# A minibinder on a surface of arginines and aromatic rings

The surface this binder covers has two chemical characters. At one end, a cluster of arginines and a histidine make it polar and positively charged. At the other, two tryptophans and a tyrosine offer broad aromatic faces, with leucines and a proline nearby. It belongs to a pyridoxamine 5'-phosphate oxidase N-terminal domain-containing protein from Actinomycetota.

Here is the target: MPMTREEIDTFLAEARLCALATVDERGRPRVRPLWYLWRDGAFWFTTRLEARHTGRDLAVSPRVAVSVASEERPYRAVVAHGHPEVVGKNEELLLAISTRYGQAQGRTWTTQVMEEPDRVVLRMTPQTLISWDYGRDD

And here is our starting minibinder, 69 residues long: NEPVLTLPAAQRMRAQFQAAIAGFQQLLRDGGPGDKEPLTPDDRADIRGDIAETRMMLAEVEADEALHH

Co-folded model of the target and the binder:
């Protein structure tokens, strides 16, 4: 059954990984596990605009897909599509993303990546958002 | 320091990152399966970058996992 907005917010607020899908300049799909933050009705990611294919892919093909699925019962999934916007380098958002996956290590990671000139935060407000809870009856 | 992740969550994230790294490494060795065009030097550099960043994320999760011991 589809999840309510409150259920989606709770599910995505838990520390999980997403799968981020992009398309490169040759039309090939790429997918990878990634840290994310769900805040203000948007997904927030980080990448390097020049040093990473993810950043260059967005310049060529601006649409992405995001999938977050539970690995435990009840099995649940959220799938979103949208057009990420570059927010720029932002230490507070980098810290907010990374410390979901480790407190002290996230602070250290954030300090290190602030030294990367092309490190940015991306914001994606879903243009479409589909959700499902497989553990519920009709 | 207290862990941020539950032990099962950290273990699952570690497994996911390890699997992604292994897949990227196989792509560098063999290219894509089937009748695909070869990887360019730029493709290879990007895959190595994906491995490096995935290893950084993995290291954070592994450190959080270790706080459970």
């Amino acid at each position: 059954m589809p999840m309510t907005r409150e259920e989606i917010d709770t599910f995505l607020a838990e520390a999980r990984l997403c799968a981020l899908a992009t398309v490169d300049e040759r039309g090939r799909p790429r997918v990878r596990p990634l840290w994310y933050l769900w805040r203000d009705g948007a997904f927030w990611f980080t990448t390097r605009l020049e040093a990473r294919h993810t950043g260059r892919d967005l310049a060529v093909s601006p649409r992405v897909a995001v999938s977050v699925a539970s690995e435990e019962r009840p099995y649940r999934a959220v799938v979103a599509h949208g057009h990420p916007e570059v927010v720029g380098k932002n230490e507070e958002l980098l810290l907010a993303i990374s410390t979901r996956y480790g407190q002290a290590q996230g602070r250290t990671w954030t300090t290190q990546v602030m030294e990367e000139p092309d490190r940015v935060v991306l914001r994606m407000t879903p243009q479409t958002l589909i959700s499902w809870d497989y553990g519920r009856d009709d | 320091n207290e862990p941020v992740l539950t032990l099962p969550a950290a273990q699952r994230m570690r497994a996911q990152f390890q699997a992604a790294i292994a897949g990227f490494q196989q792509l560098l060795r063999d290219g894509g399966p089937g009748d695909k065009e070869p990887l360019t030097p730029d493709d290879r550099a990007d895959i190595r970058g994906d491995i490096a960043e995935t290893r950084m994320m993995l290291a954070e999760v592994e450190a959080d996992e270790a706080l459970h011991h």

All the structures and outcomes are computed rather than measured, and each ranking reflects how a structure prediction model judges the interface.

The binder lays two helices on the target. Helix 1 covers target Leu17 and Pro33, while helix 2 runs from the arginines to the aromatic patch, where the binder's N-terminal loop joins it. We build each variant on the running best and compare it with that design, carrying changes forward only when the variant ranks higher.

## The two helices, from the arginines to the rings

We begin with D43L, which ranks lower than the start. Binder Asp43, early in helix 2, forms salt bridges with target Arg26 and Arg28. Leucine is similar in size but uncharged, and it only grazes target Arg28 and Arg30. The likely cost is giving up charge pairing with little packing in return.

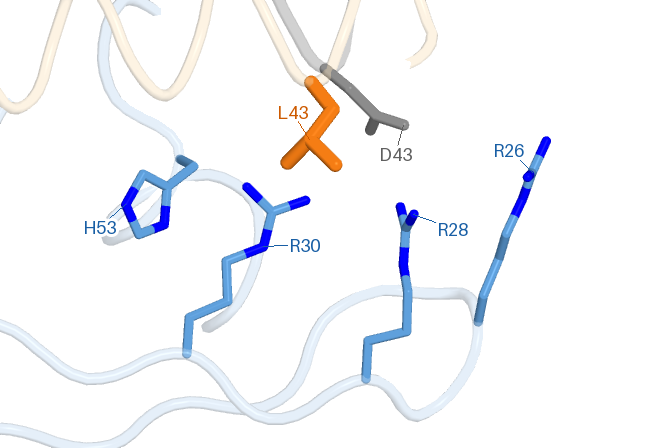
D43L beside target Arg26, Arg28 and Arg30, with the old side chain in gray, the new one in orange and target residues in blue. Here and below, any dashes link polar atoms that lie close in one sampled model; only those that persist from model to model count as bonds in the text.

F17A/E53D/A63M is computed to be strongly unfavorable. Beforehand, binder Phe17 in helix 1 rests on target Leu17 and Pro33. On helix 2, binder Glu53 pairs with target Arg52, and binder Ala63 lies against target Gln105. The model cannot place the variant reliably, so we have no new contacts to read. Removing a large hydrophobic ring is a plausible cause, but it is entangled with the other two changes.

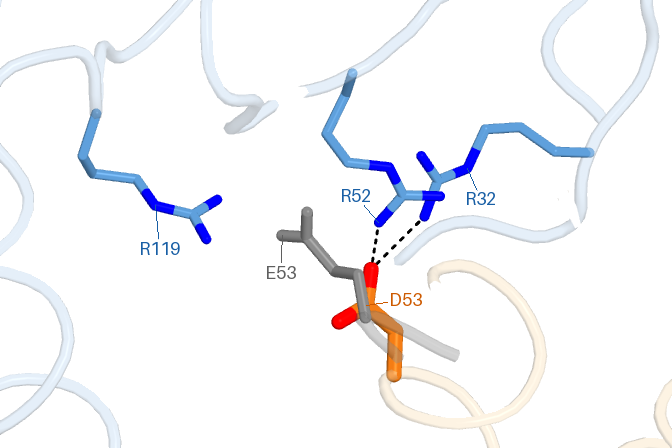
E53D with target Arg32, Arg52 and Arg119.

E53F/E60Q ranks far lower. It removes two acids from helix 2: Glu53, the partner of target Arg52, and Glu60, which sits among target Trp35, Tyr101, Gly102 and Gln105 and hydrogen-bonds to the target backbone at Gly102 and Gly106. The predicted placement is again uncertain. Losing negative charge may matter here, though we cannot assign the drop to either change.

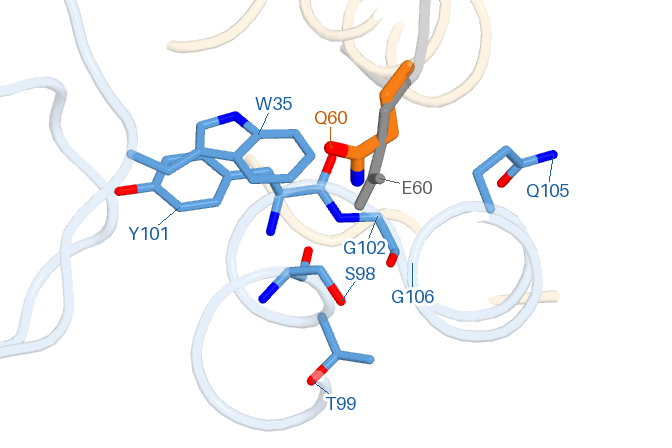
E60Q, with the variant laid onto the earlier design's pose, near target Trp35, Tyr101, Gly102 and Gln105.

The single change V61A is computed to be unfavorable. Binder Val61, late in helix 2, only brushes target Tyr101, and alanine makes no lasting contact. Binder Asp64 also loses its contact with target Gly102. So light a touch explains little, but valine may help seat this end of the helix.

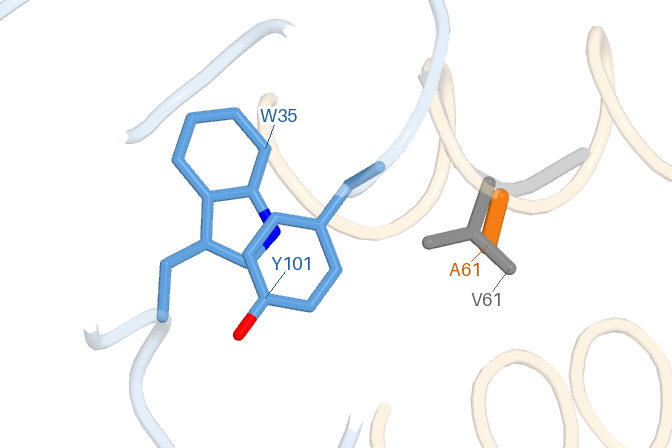
V61A near target Trp35 and Tyr101.

With F17M/G49E, the design ranks far lower. Binder Met17 still reaches target Leu17 but loses the contact the ring had with target Pro33. In helix 2, Gly49 hardly meets target Arg52, whereas Glu49 gains packing, a salt bridge and a backbone hydrogen bond there. Elsewhere, binder Met13 comes off target Leu17. Perhaps the new polar contacts cannot repay the lost hydrophobic packing, or perhaps a side chain at binder position 49 shifts the helix.

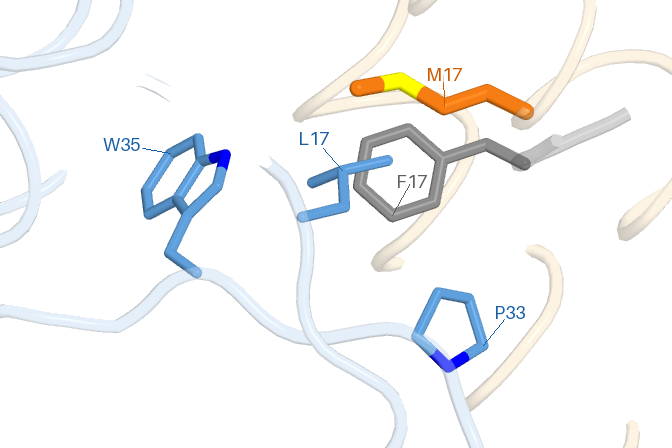
F17M with target Leu17, Pro33 and Trp35.

## Helix 2 between target His53 and Trp35

D50E ranks higher and becomes the running best. Binder Asp50 forms salt bridges with target Arg32 and Arg52. Glutamate, one methylene longer, keeps the first, gives up the second and leans against target His53. On helix 1, binder Arg12 gains a salt bridge with target Glu71, while binder Gln16 stops packing against that residue. The extra reach may let the binder settle differently while keeping an acid among the arginines.

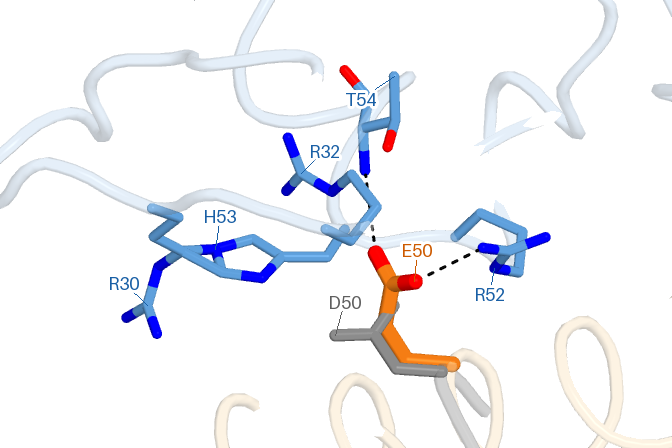
D50E among target Arg30, Arg32, Arg52 and His53.

E53A/E60H ranks about level, so we leave it behind. Binder Glu53 has salt bridges with target Arg52 and Arg119 but also lies near the like charge of target Glu116, and alanine removes attraction and repulsion together. Binder His60 trades glutamate's hydrogen bonds for hydrogen bonding with the backbone of target Gln105, and it touches both target Trp35 and Trp109. Gains and losses may cancel, but evidently neither glutamate is indispensable in this combination.

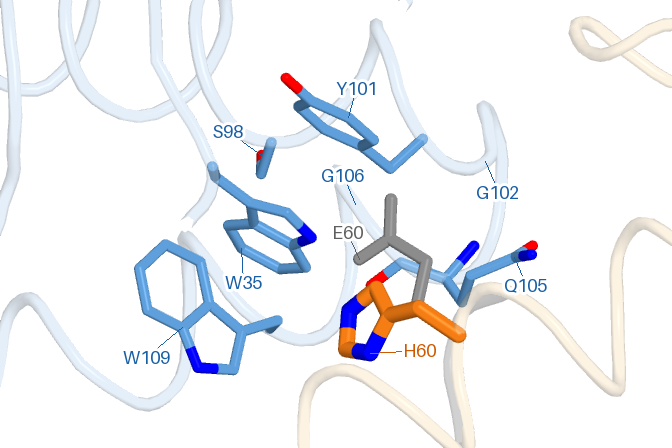
E60H with target Trp35, Tyr101, Gln105 and Trp109.

E50D/E60V is computed to be favorable, and we carry it forward. Binder position 50 returns to aspartate, keeping the salt bridge with target Arg32 and hydrogen-bonding to target His53. Binder Val60 gives up glutamate's hydrogen bonds and nestles among target Trp35, Tyr101, Gln105 and now Trp109.

Notice that this running best differs from the start only by E60V, so valine earns the credit for the gain over the start. Burying a carboxylate means stripping away its water, and a compact hydrophobic group probably fits among these rings at less cost.

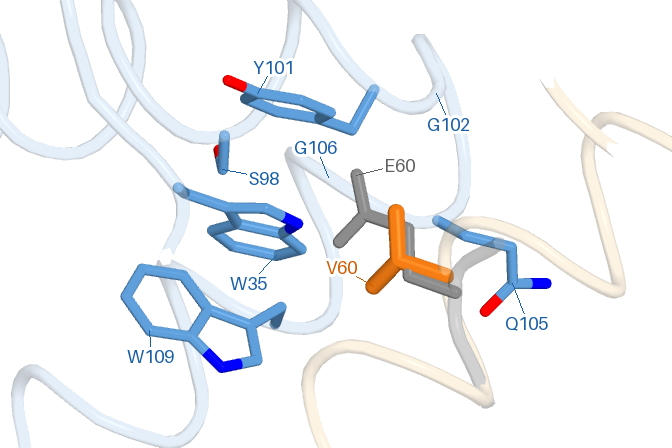
E60V among target Trp35, Tyr101, Gln105 and Trp109.

## The edge around target Tyr101

V4M/V61S ranks far lower. Binder Val4, in the N-terminal loop, lies across target Tyr101, Gly102 and Gln103, and binder Val61 now rests on the same tyrosine. After the changes, Met4 finds no stable partner and Ser61 only skims the ring. The two valines may enclose this edge together, though we cannot separate their shares.

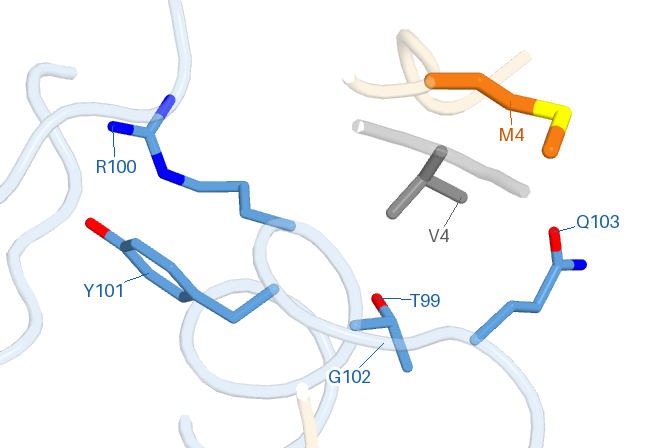
V4M beside target Tyr101, Gly102 and Gln103.

## The arginine cluster

A9Q/L27E/D46L ranks higher, and all three changes enter the running best. In helix 1, Ala9 and Leu27 have no consistent contact with the target. Their replacements do: Gln9 hydrogen-bonds to the backbone of target Ala15, and Glu27 pairs with target Arg30.

In helix 2, Asp46 touches target His53 and forms salt bridges with target Arg30 and Arg56. Leucine instead fits against target Ala51, Arg52, His53 and Arg56, a reminder that arginine has a hydrocarbon stem as well as a charged tip. Meanwhile, binder Asp42 picks up target Arg56, and binder Asp35 replaces Asp43 as the partner of target Arg28. The set seems to add packing while keeping the arginines paired, but no one change can claim the gain.

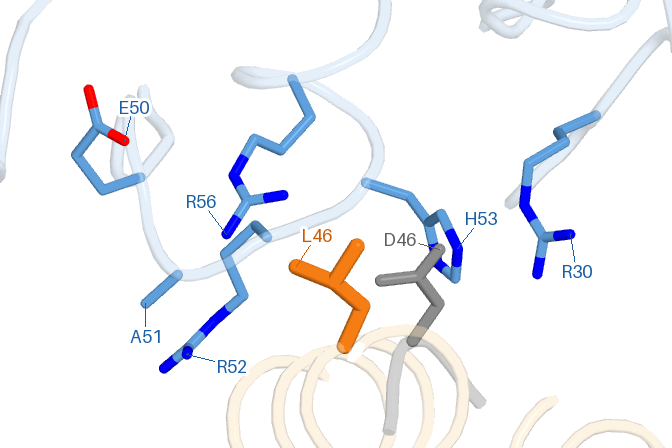
D46L with target Arg30, Ala51, Arg52, His53 and Arg56.

D43W/D50N/D64H is computed to be unfavorable. Binder Trp43 exchanges a salt bridge with target Arg26 for packing across target Asp24, Glu25, Arg26 and His53. Binder Asn50 keeps aspartate's hydrogen bonds to target His53 but loses its salt bridge, now with target Arg30. Binder His64 touches target Gly102 as aspartate does. As with D43L, the result suggests that acids facing these arginines are worth more than added bulk.

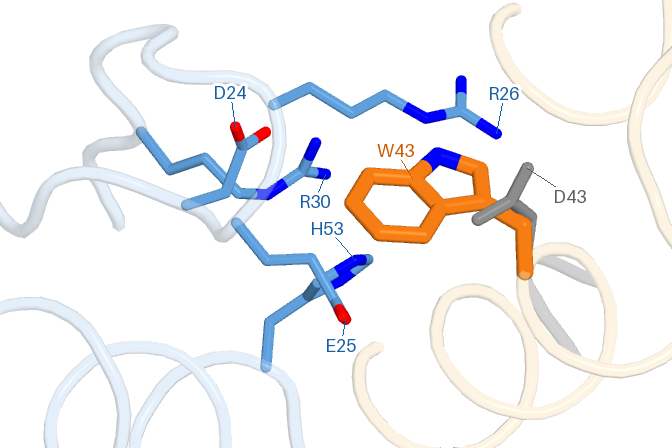
D43W with target Asp24, Glu25, Arg26 and His53.

## The middle of the interface

M57F leaves the ranking essentially unchanged, so methionine stays. Binder Met57 in helix 2 lies on target Leu34 and Trp35. Phenylalanine keeps both and also reaches target Trp109. Either hydrophobic side chain appears to serve, and the extra contact brings no clear predicted benefit.

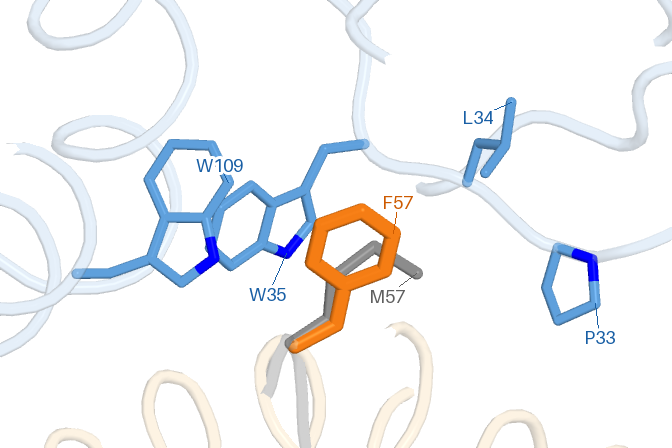
M57F against target Leu34, Trp35 and Trp109.

E53D on its own is computed to be neutral and is not kept. The shorter acid preserves the salt bridges with target Arg52 and Arg119, although it sits near target Glu116 and binder Gly49 loses its backbone hydrogen bond to target Arg52. This points toward the other changes as the trouble in F17A/E53D/A63M, with the caution that the surrounding design now differs.

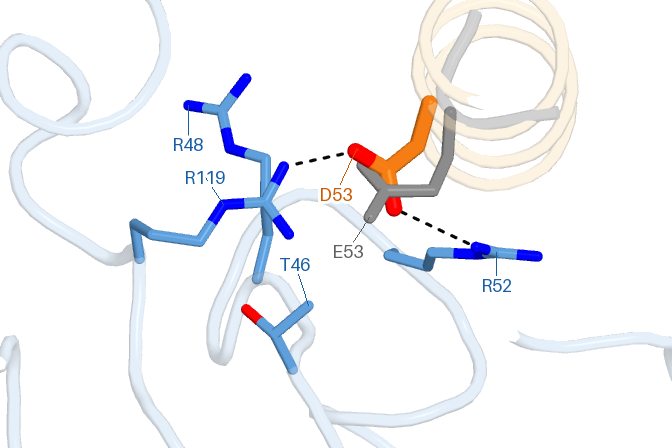
E53D with target Thr46, Arg48, Arg52 and Arg119.

M13L/D35Q ranks lower. Binder Met13 in helix 1 spans target Ala15, Arg16, Leu17 and Tyr101, and the shorter, branched leucine misses Ala15. In the loop between the helices, Gln35 loses aspartate's salt bridge and scarcely reaches target Arg28. Binder Phe17 also leaves target Pro33, and binder Glu27 parts from target Arg30, which suggests that helix 1 shifts.

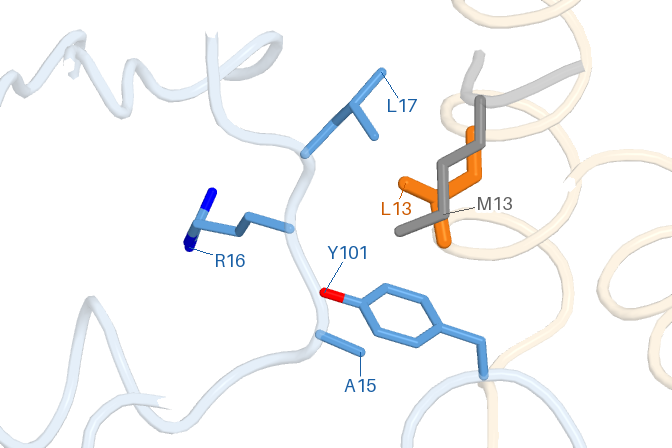
M13L with target Ala15, Arg16, Leu17 and Tyr101.

## The loops and the rim

D35Y ranks about the same as the running best, which stays. Tyrosine replaces the binder loop's salt bridge to target Arg28 with packing on that arginine and hydrogen bonds to target Arg28 and Arg30. A charge is therefore not required here. The drop with M13L/D35Q could come from leucine, or from glutamine's failure to make substitute contacts.

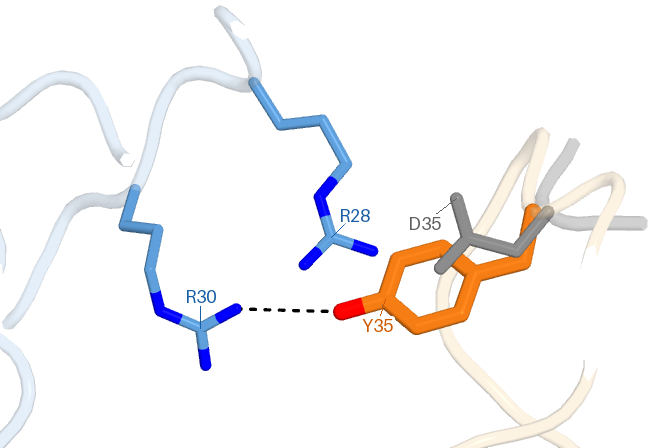
D35Y beside target Arg28 and Arg30.

M56Y is computed to make no real difference and is set aside. Binder Met56 in helix 2 rests against target Trp109, and so does tyrosine, while binder Gln16 loses its hydrogen bond to target Glu71. The tryptophan seems to accept either a flexible chain or a ring as its cover.

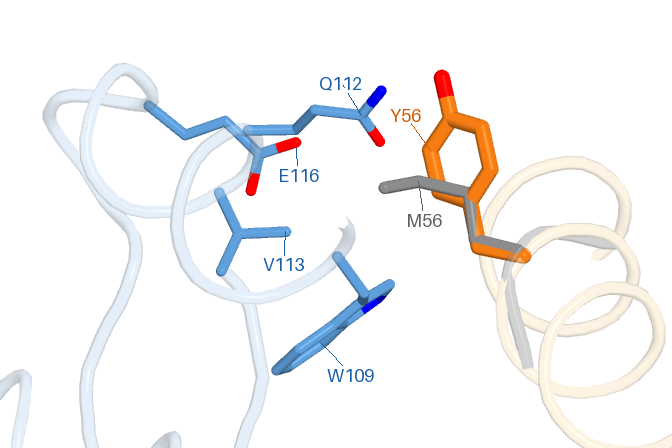
M56Y near target Trp109, Gln112 and Val113.

With Q16L, the ranking holds steady, and we retain glutamine. Binder Gln16 in helix 1 touches target Leu17 and hydrogen-bonds to target Glu71, and leucine keeps only the packing. That hydrogen bond probably adds little, as is common where water can compete for both partners.

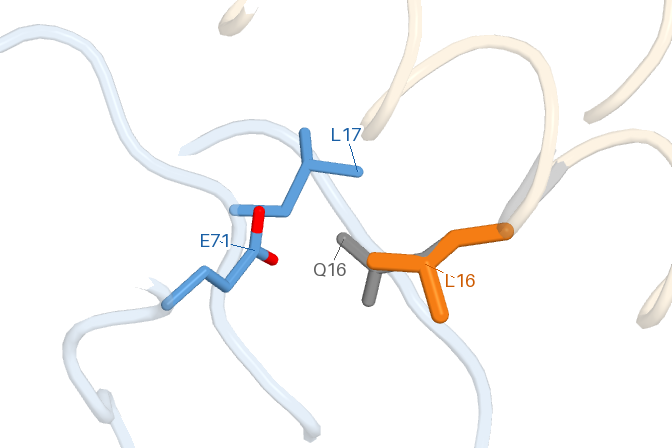
Q16L with target Leu17 and Glu71.

V4P/E27Q/D50N is computed to be strongly unfavorable. Binder Pro4 loses valine's hold on target Tyr101, Gly102 and Gln103. Turning binder Glu27 and Asp50 into amides removes their salt bridges to target Arg30. Gln27 has no settled contact, and Asn50 retains only a hydrogen bond to target His53. Loosening both ends of the interface at once may explain the size of the drop.

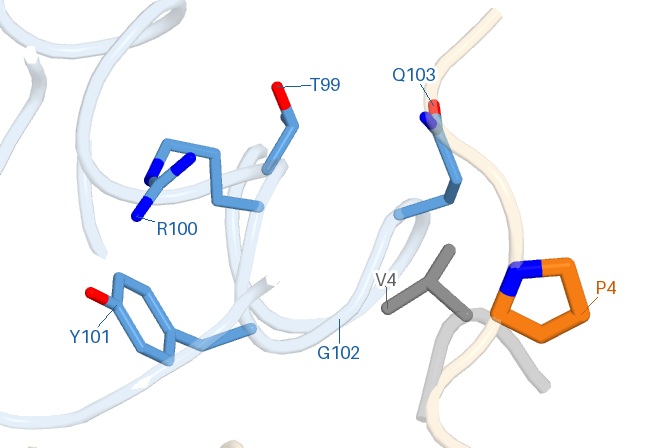
V4P beside target Tyr101, Gly102 and Gln103.

## The whole interface

The overall best is the start plus A9Q/L27E/D46L/E60V. It ranks far higher than the starting design, and its interface is predicted with confidence.

Its sequence is: NEPVLTLPQAQRMRAQFQAAIAGFQQELRDGGPGDKEPLTPDDRALIRGDIAETRMMLAVVEADEALHH

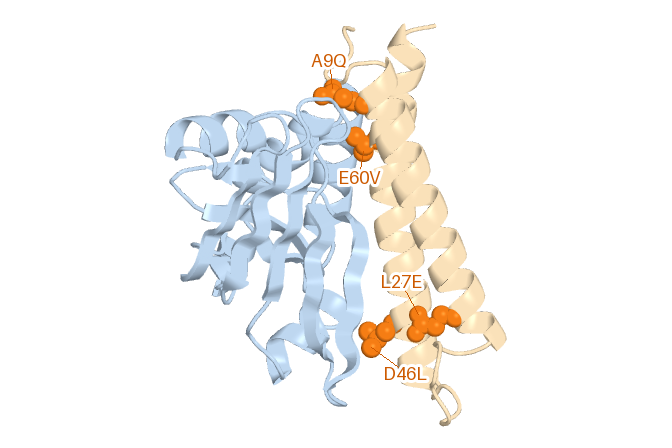
The whole final complex, with the target in pale blue, the binder in pale orange and the side chains that differ from the start as orange spheres.

So what does this target want? At the aromatic patch, the predictions favor a compact hydrophobic residue at binder position 60, where valine outranks glutamate. Binder positions 56 and 57 accept methionine or the aromatic replacements tried. Valines at binder positions 4 and 61 are favored around target Tyr101, although only position 61 is tested alone.

Along helix 1, the predictions favor keeping binder Met13 and Phe17 over the patch formed by target Leu17 and Pro33. Every variant that replaces either ranks lower, always in company with other changes. Binder position 16 takes glutamine or leucine.

At the arginine cluster, they favor acids at binder positions 43 and 50, along with Glu27 and Leu46, which arrive as a set with Gln9 farther along the interface. Binder position 53 takes either acid, and position 35 takes aspartate or tyrosine.

The predictions argue against trimming the hydrophobic contacts of helix 1, disturbing the valines around target Tyr101, and neutralizing binder positions 43 and 50. The design they prefer sets nonpolar side chains against the target's rings and arginine stems, while giving the charged tips an acidic partner.